Mutating a nanobody against an Enterococcus HTH arsR-type domain-containing protein

The target, an HTH arsR-type domain-containing protein from Enterococcus: MKNKIVDNNHDPVLQALQAVSDPIRLNILTCLLLDGEKRITSEKYNIVKSTLSHHIKLLKDALLIQEIKIGTAKTYVLNQEYIQQELPGLIELIRFRAGNTTK

The starting nanobody, numbered sequentially along its chain: EVQLVESGGGVVQPGGSLRLSCAASGFTFHLVNSYWYRQAAGIERELIASIFGSGRTLYVDSVKGRFTISRDNSENTMYLQMNSLRAEDTGLYYCAAWIFLRRSEYSPSVKDYWGQGTLVTVSS

A model of the two together, with the target as the first chain:
């Protein structure tokens, strides 16, 4: 993995907040948190493949998820160490949102 | 300094067992996505087992039910227990981990680290 070039205007926390500020990306993160590592498909979210690739790129660039390949298949998993250390409360917020549906 | 050091490889008969160890320094395995890969001669390195930050595990079909990945946070060591070994399991086994490193407040990175590999030979 190539390290990013340092940018004095770059704010990793802001980038992460921007990455989660979308219903599809937030649902992707929720699924990875609750169900674990997954292939992510455009059909599950009723979007075209190029739109899914954009969402995945934003989540990866924000260091929220990690891609692993099994043969030719891509599987995604949360970067829990990074999130817990640099974005405290994010996992708890996602879990809280998921637990408060329809009660 | 981040280091991963594998041990436990060797020669074993078909049907036998081995336990590989991956000792870490410079980070702890807690919450870290960690992996075992193997490489047979003339073949690309392939992922065979994962233990994720959550504790969930994932295995490729060829090793399911025979191999078990685990970690022991008190020893800061990841393991691969390999049972019912077959000739096709012969290869160089690597541990790997994707670790967050803070280089500066403005340039965090998650980088993959690899051990040197430990050789497993399954032959009669």
């Amino acid at each position: 993995m190539k390290n990013k070039i340092v940018d004095n205007n770059h704010d990793p926390v802001l980038q992460a907040l921007q990455a989660v500020s979308d219903p599809i990306r937030l649902n992707i993160l929720t699924c990875l948190l609750l169900d674990g590592e997954k292939r992510i498909t455009s059909e599950k979210y009723n979007i075209v493949k190029s739109t899914l690739s954009h969402h995945i790129k934003l989540l990866k660039d924000a260091l929220l998820i990690q891609e692993i390949k099994i043969g030719t298949a891509k599987t995604y998993v949360l970067n829990q160490e990074y999130i817990q250390q640099e974005l405290p409360g994010l996992i708890e917020l996602i879990r809280f949102r998921a637990g408060n549906t329809t009660k | 300094e981040v280091q991963l050091v594998e041990s436990g490889g060797g020669v074993v008969q078909p049907g036998g067992s081995l336990r590989l160890s991956c000792a870490a320094s410079g980070f702890t395995f807690h919450l870290v996505n960690s992996y075992w890969y193997r490489q047979a001669a003339g073949i690309e390195r392939e992922l065979i087992a994962s233990i994720f930050g959550s504790g969930r595990t994932l295995y490729v079909d060829s090793v399911k039910g025979r191999f078990t990945i685990s970690r022991d946070n008190s020893e800061n060591t990841m393991y691969l227990q390999m049972n019912s070994l077959r000739a096709e399991d012969t290869g160089l086994y690597y541990c790997a981990a994707w670790i967050f490193l803070r280089r500066s407040e403005y340039s965090p990175s998650v980088k993959d680290y690899w051990g040197q590999g430990t050789l497993v030979t399954v032959s009669s």

All structures and binding effects here are computed, and none is measured.

Q: Is predicted binding tighter or looser after the nanobody mutation W98F?

A: Tighter. In CDR3, Trp98 rests against the target's Gln66, while Phe98 meets Asn79 as well. The smaller ring probably fits better beside these amides. This variant becomes the parent sequence.

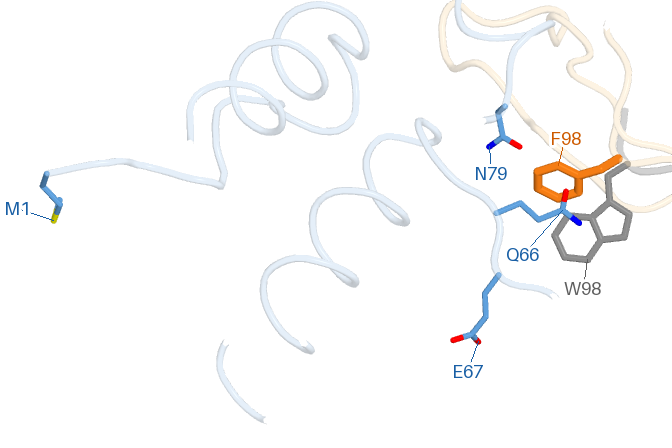
W98F near target Gln66, Glu67 and Asn79, with the old side chain gray, the new one orange and target residues blue. Here and below, any dashes link polar atoms that lie close in one sampled model; the text goes by what most predictions agree on, which may be fewer bonds.

Q: True or false: the S50R, G53N, P108N variant is predicted to outperform the parent sequence.

A: False, it would underperform badly, and no reliable bound structure emerges. The binder's Pro108 had lain against target Pro12 and Tyr82, a nonpolar patch that may suit asparagine poorly, though the enlarged CDR2 residues could also be responsible.

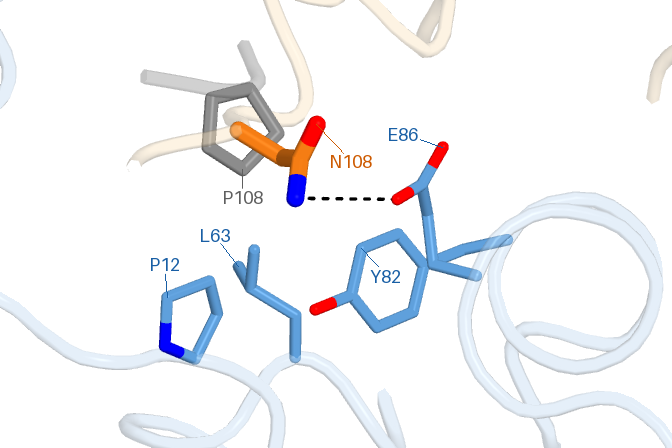
P108N with target Pro12, Leu63, Tyr82 and Glu86.

Q: Is it true that L31F, L58V and V110A would leave predicted binding unaffected?

A: No, it would rise. In CDR1, Phe31 keeps leucine's backbone hydrogen bond to target Glu81 and extends its packing from Glu81 and Gln84 to Gln80. Binder position 58 trades target Ile70 for Glu37, while position 110 largely withdraws from Leu63 and Tyr82. The binder's Asp112 also gains a hydrogen bond to target Gln66. No single mutation can be credited, and all three enter the parent sequence.

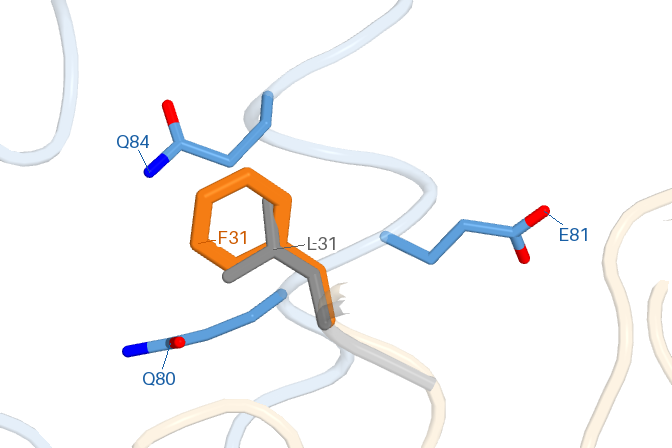
L31F with target Gln80, Glu81 and Gln84.

Q: Should we expect tighter or looser binding after H30S, S54N, F98W and E105S?

A: Much looser. Tryptophan adds contacts with target Leu63 and Tyr82, but the binder's Phe31, Tyr35 and Pro108 each lose some packing. The bulkier ring may unsettle the interface, although the accompanying mutations could contribute.

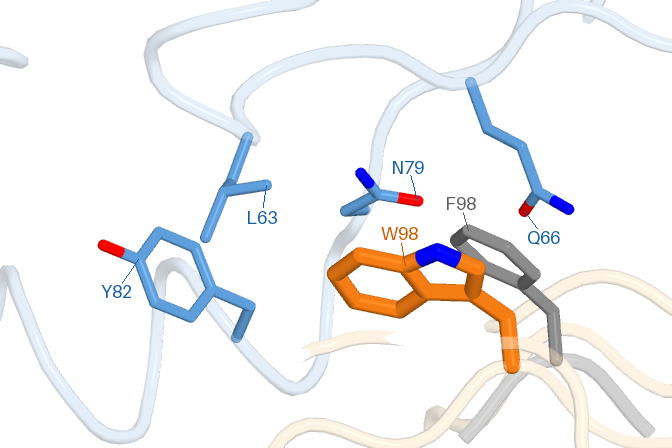
F98W with target Leu63, Gln66, Asn79 and Tyr82.

Q: True or false: G53N, R102H, Y106H and P108W together would beat the parent sequence in modelled binding.

A: False, they would fall far short, with no dependable pose. In the parent, Arg102 forms a salt bridge with target Glu86, which a mostly neutral histidine is unlikely to preserve. Tryptophan may also be too large for proline's place against target Pro12 and Leu63.

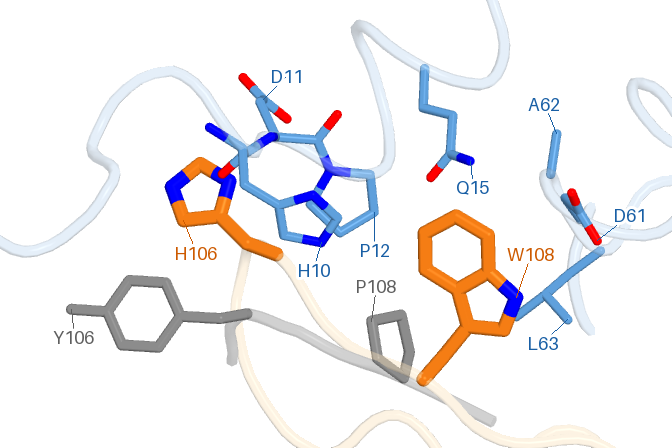
P108W and Y106H overlaid on the parent's pose, near target His10, Pro12 and Leu63.

Q: Is it true that I99V would make no difference to computed binding?

A: No, binding would drop sharply. The binder's Ile99 only grazes target Glu81, and valine makes no lasting contact. Elsewhere, binder Tyr35 loses its packing against target Gln66 and binder Val58 reaches Ile70. These small shifts do not explain so large a loss.

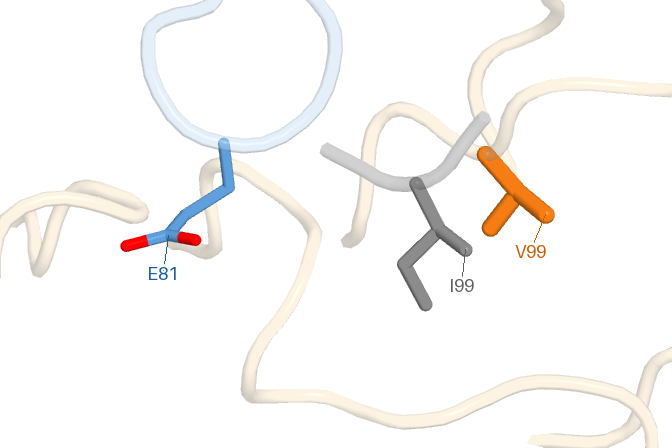
I99V with target Glu81.

Q: Tighter or looser predicted binding after Y35H, R56Y and P108A?

A: Looser. Histidine stays against target Ile68 but loses the hydrogen bond and packing with Gln66. Uncharged Tyr56 cannot keep the salt bridge to target Glu37, and Ala108 retains target Pro12 but lets go of Leu63. Any of these losses could matter.

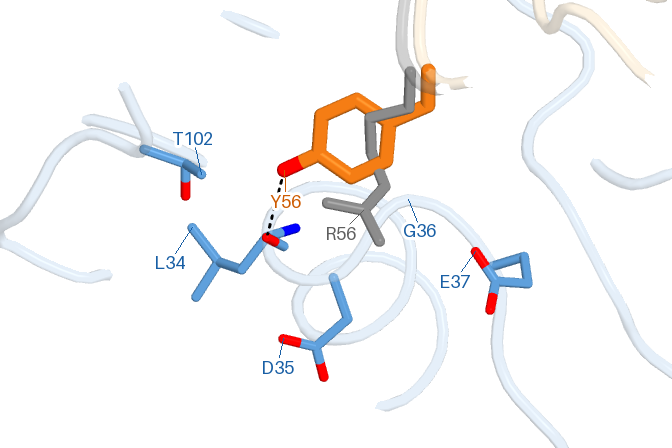
R56Y with target Asp35, Gly36 and Glu37.

Q: True or false: the F31L, F98W, A110V, K111Y variant is expected to bind better than the parent sequence.

A: False, it would do far worse. Leu31 gives up target Gln80, Trp98 gives up target Asn79, and the binder's Asp112 loses its hydrogen bond. Val110 regains target Leu63, while the new tyrosine finds no steady partner. Undoing earlier mutations plausibly accounts for the drop.

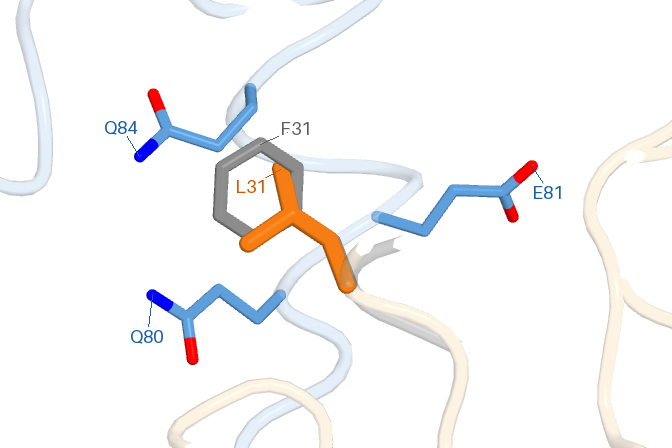
F31L with target Gln80, Glu81 and Gln84.

Q: Is it true that H30Y, F98L, Y106F and D112S would leave modelled binding as it is?

A: No, it would fall steeply, and the nanobody's placement becomes uncertain. Leucine removes the ring beside target Gln66 and Asn79, and serine may be too short to reach Gln66. The binder's His30 and Tyr106 had only brushed the target, but their replacements cannot be ruled out as causes.

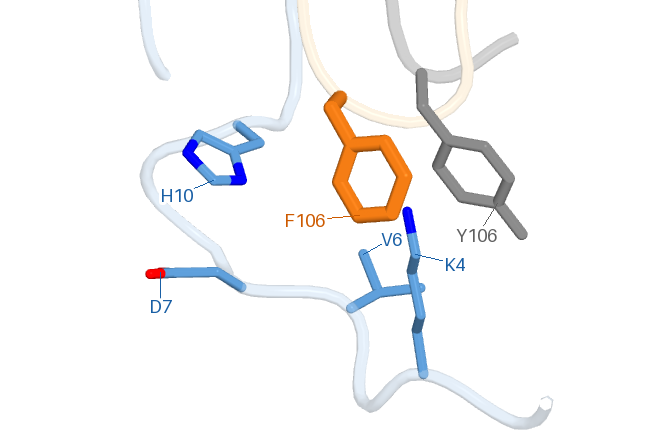
Y106F with target Lys4, Val6, Asp7 and His10.

Q: Does computed binding tighten or loosen with F31Y, N33D, S54M and Y106T?

A: It loosens greatly, leaving no trustworthy pose. The parent's Asn33 hydrogen-bonds to target Gln66 and the backbone of Leu78. Aspartate adds a charge there and lacks the amide's hydrogen bond donor, making it one plausible cause among the four.

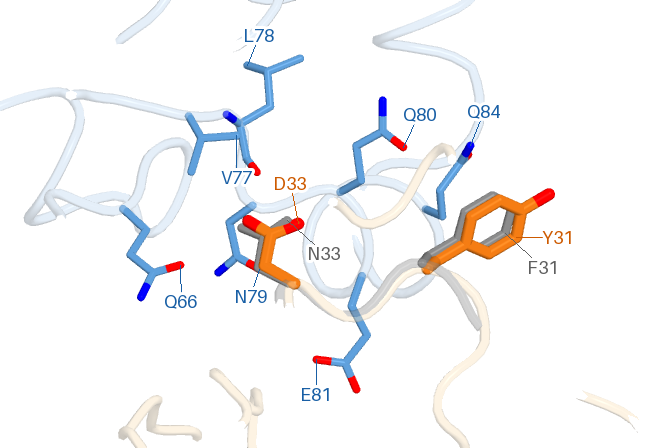
F31Y and N33D overlaid on the parent's pose, near target Gln66, Leu78, Glu81 and Gln84.

Q: True or false: F52W would improve on the parent sequence in predicted binding.

A: False, it would be far weaker, with no convincing complex. In CDR2, Phe52 sits against target Glu37, Ile68 and Val77. This largely hydrophobic spot seems to have room for a phenyl ring but not an indole.

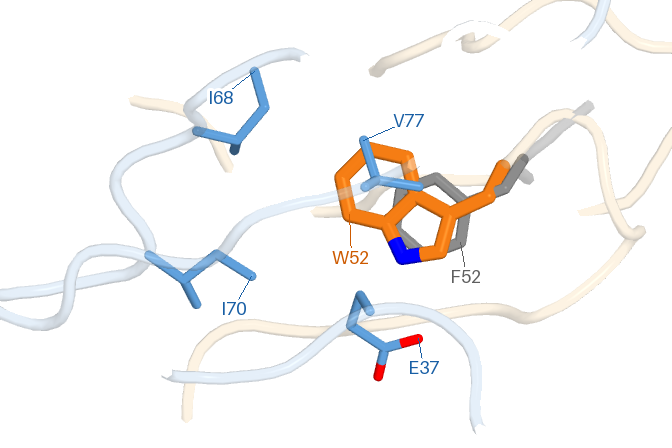
F52W with target Glu37, Ile68, Ile70 and Val77.

Q: Is it true that D112E would leave expected binding unchanged?

A: No, it would drop a long way. Glutamate keeps the charge but loses the hydrogen bond to target Gln66, and the binder's Phe31 slips off target Gln80 and Gln84. The longer side chain may nudge the whole nanobody, at a cost that new packing elsewhere does not repay.

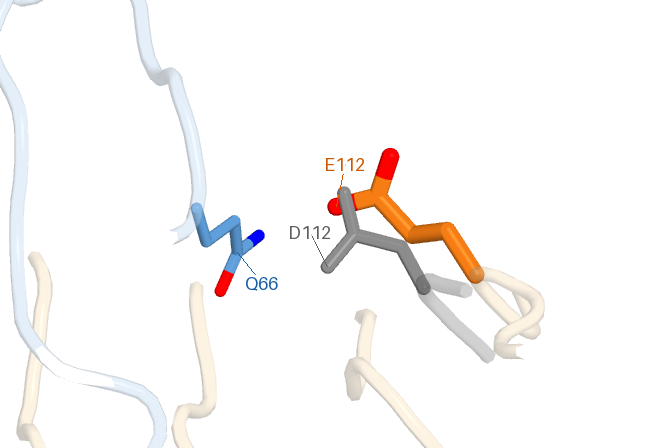
D112E with target Gln66.

Q: Tighter or looser binding in the model after F31L, S54N and F98W?

A: Looser. Leucine keeps phenylalanine's partners this time, but binder position 54 loses its backbone hydrogen bond to target Gln80. Tryptophan spreads onto target Leu63 and Tyr82, while the binder's Pro108 comes off Pro12 and Leu63, suggesting competition for that patch.

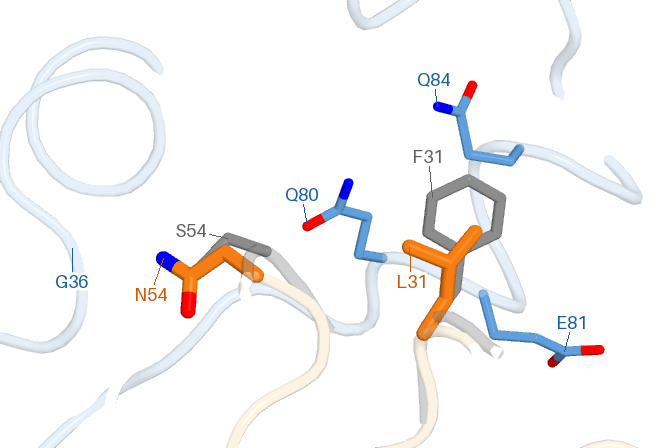
F31L and S54N with target Gly36, Gln80, Glu81 and Gln84.

Q: True or false: the F31H, V58K, F98N variant is predicted to outdo the parent sequence.

A: False, it would trail far behind, without a well-defined pose. Lysine might seem suited to the nearby target Glu37, but all three mutations put polar groups where hydrophobic side chains had packed, which may be the problem.

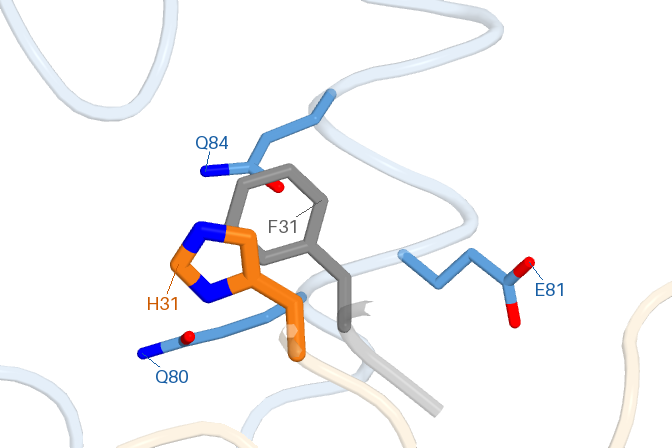
F31H with target Gln80, Glu81 and Gln84.

Q: Is it true that R56K, I99V, L101R and E105L would leave predicted binding unaffected?

A: No, it would rise greatly. Lys56 keeps the salt bridge to target Glu37 and exchanges packing on Gly36 for a hydrogen bond to the backbone of Asp35. In CDR3, Arg101 makes no stable contact, while Val99 and Leu105 merely skim target Glu81 and Pro12, respectively. The added net positive charge may suit this acidic site. Since I99V alone is harmful, the gain probably comes from its companions or the combination. All four join the parent sequence.

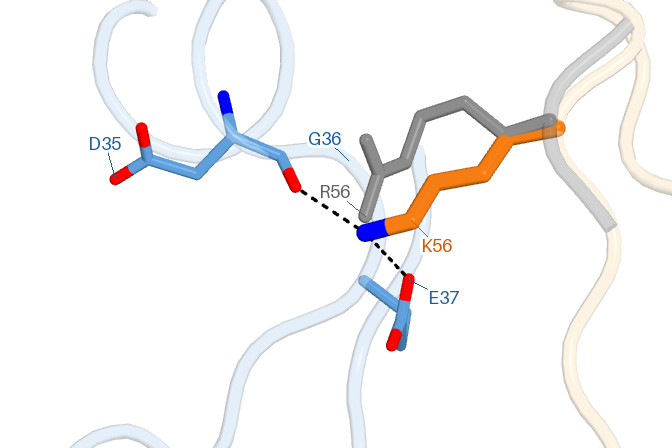
R56K with target Asp35, Gly36 and Glu37.

Q: True or false: the D112S variant would surpass this parent sequence in computed binding.

A: False, the two would roughly tie. Serine loses aspartate's hydrogen bond to target Gln66 and no other contact changes, so that bond appears dispensable here. The harm from D112E in the previous parent therefore more likely reflects its extra length.

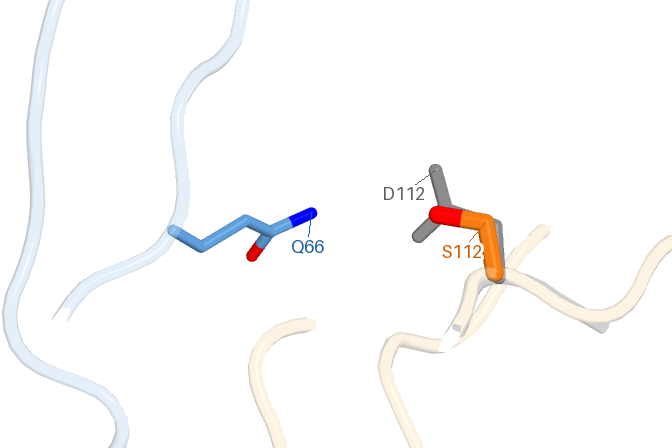
D112S with target Gln66.

Q: Tighter or looser predicted binding after N33W?

A: Far looser, and no credible bound arrangement is found. The binder's Asn33 nestles against target Val77 while hydrogen-bonding to Gln66 and the Leu78 backbone. Tryptophan probably neither fits that space nor reproduces those bonds.

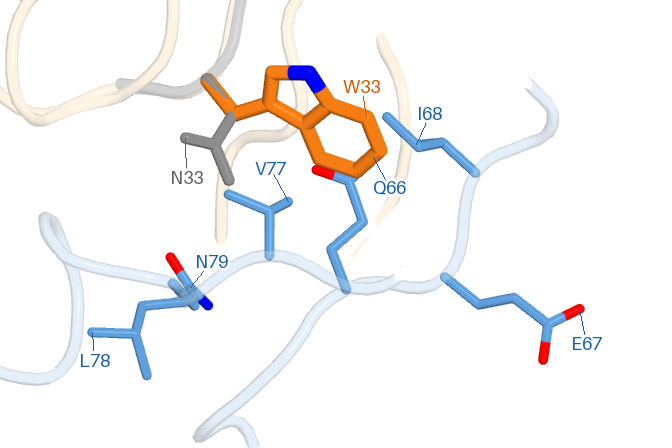
N33W overlaid on the parent's pose, near target Gln66, Val77 and Leu78.

The best design overall carries L31F, R56K, L58V, W98F, I99V, L101R, E105L and V110A. It is predicted to bind far better than the starting nanobody, through a confidently modelled interface.

Its sequence: EVQLVESGGGVVQPGGSLRLSCAASGFTFHFVNSYWYRQAAGIERELIASIFGSGKTVYVDSVKGRFTISRDNSENTMYLQMNSLRAEDTGLYYCAAFVFRRRSLYSPSAKDYWGQGTLVTVSS

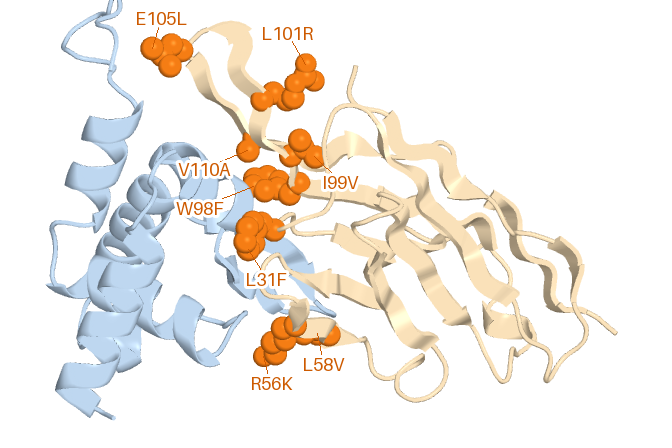
The final complex, with the target pale blue, the binder pale orange and side chains that differ from the start as orange spheres.

What, then, does this target want from a binder? The predictions favor phenylalanine at binder positions 31, 52 and 98: the first against the target helix bearing Gln80, Glu81 and Gln84, the second on Ile68 and Val77, and the third beside Gln66 and Asn79. Single mutations support the choice over tryptophan at 52 and 98, whereas the evidence at 31 comes from combinations.

They also favor keeping the binder's Asn33 and Tyr35 as hydrogen-bonding partners for target Gln66, and a compact Pro108 on target Pro12, Leu63 and Tyr82. Positive side chains at binder positions 56 and 102 pair with target Glu37 and Glu86. The binder's Phe100, never varied, lies along the target helix from Glu81 to Glu86.

The predictions disfavor tryptophan at binder positions 33, 52 and 98, glutamate at 112, and I99V on its own. Combinations that make the packing residues polar or remove the salt bridges also fare poorly. On this surface, a side chain of fitting size appears to count for more than a larger one that touches more of the target.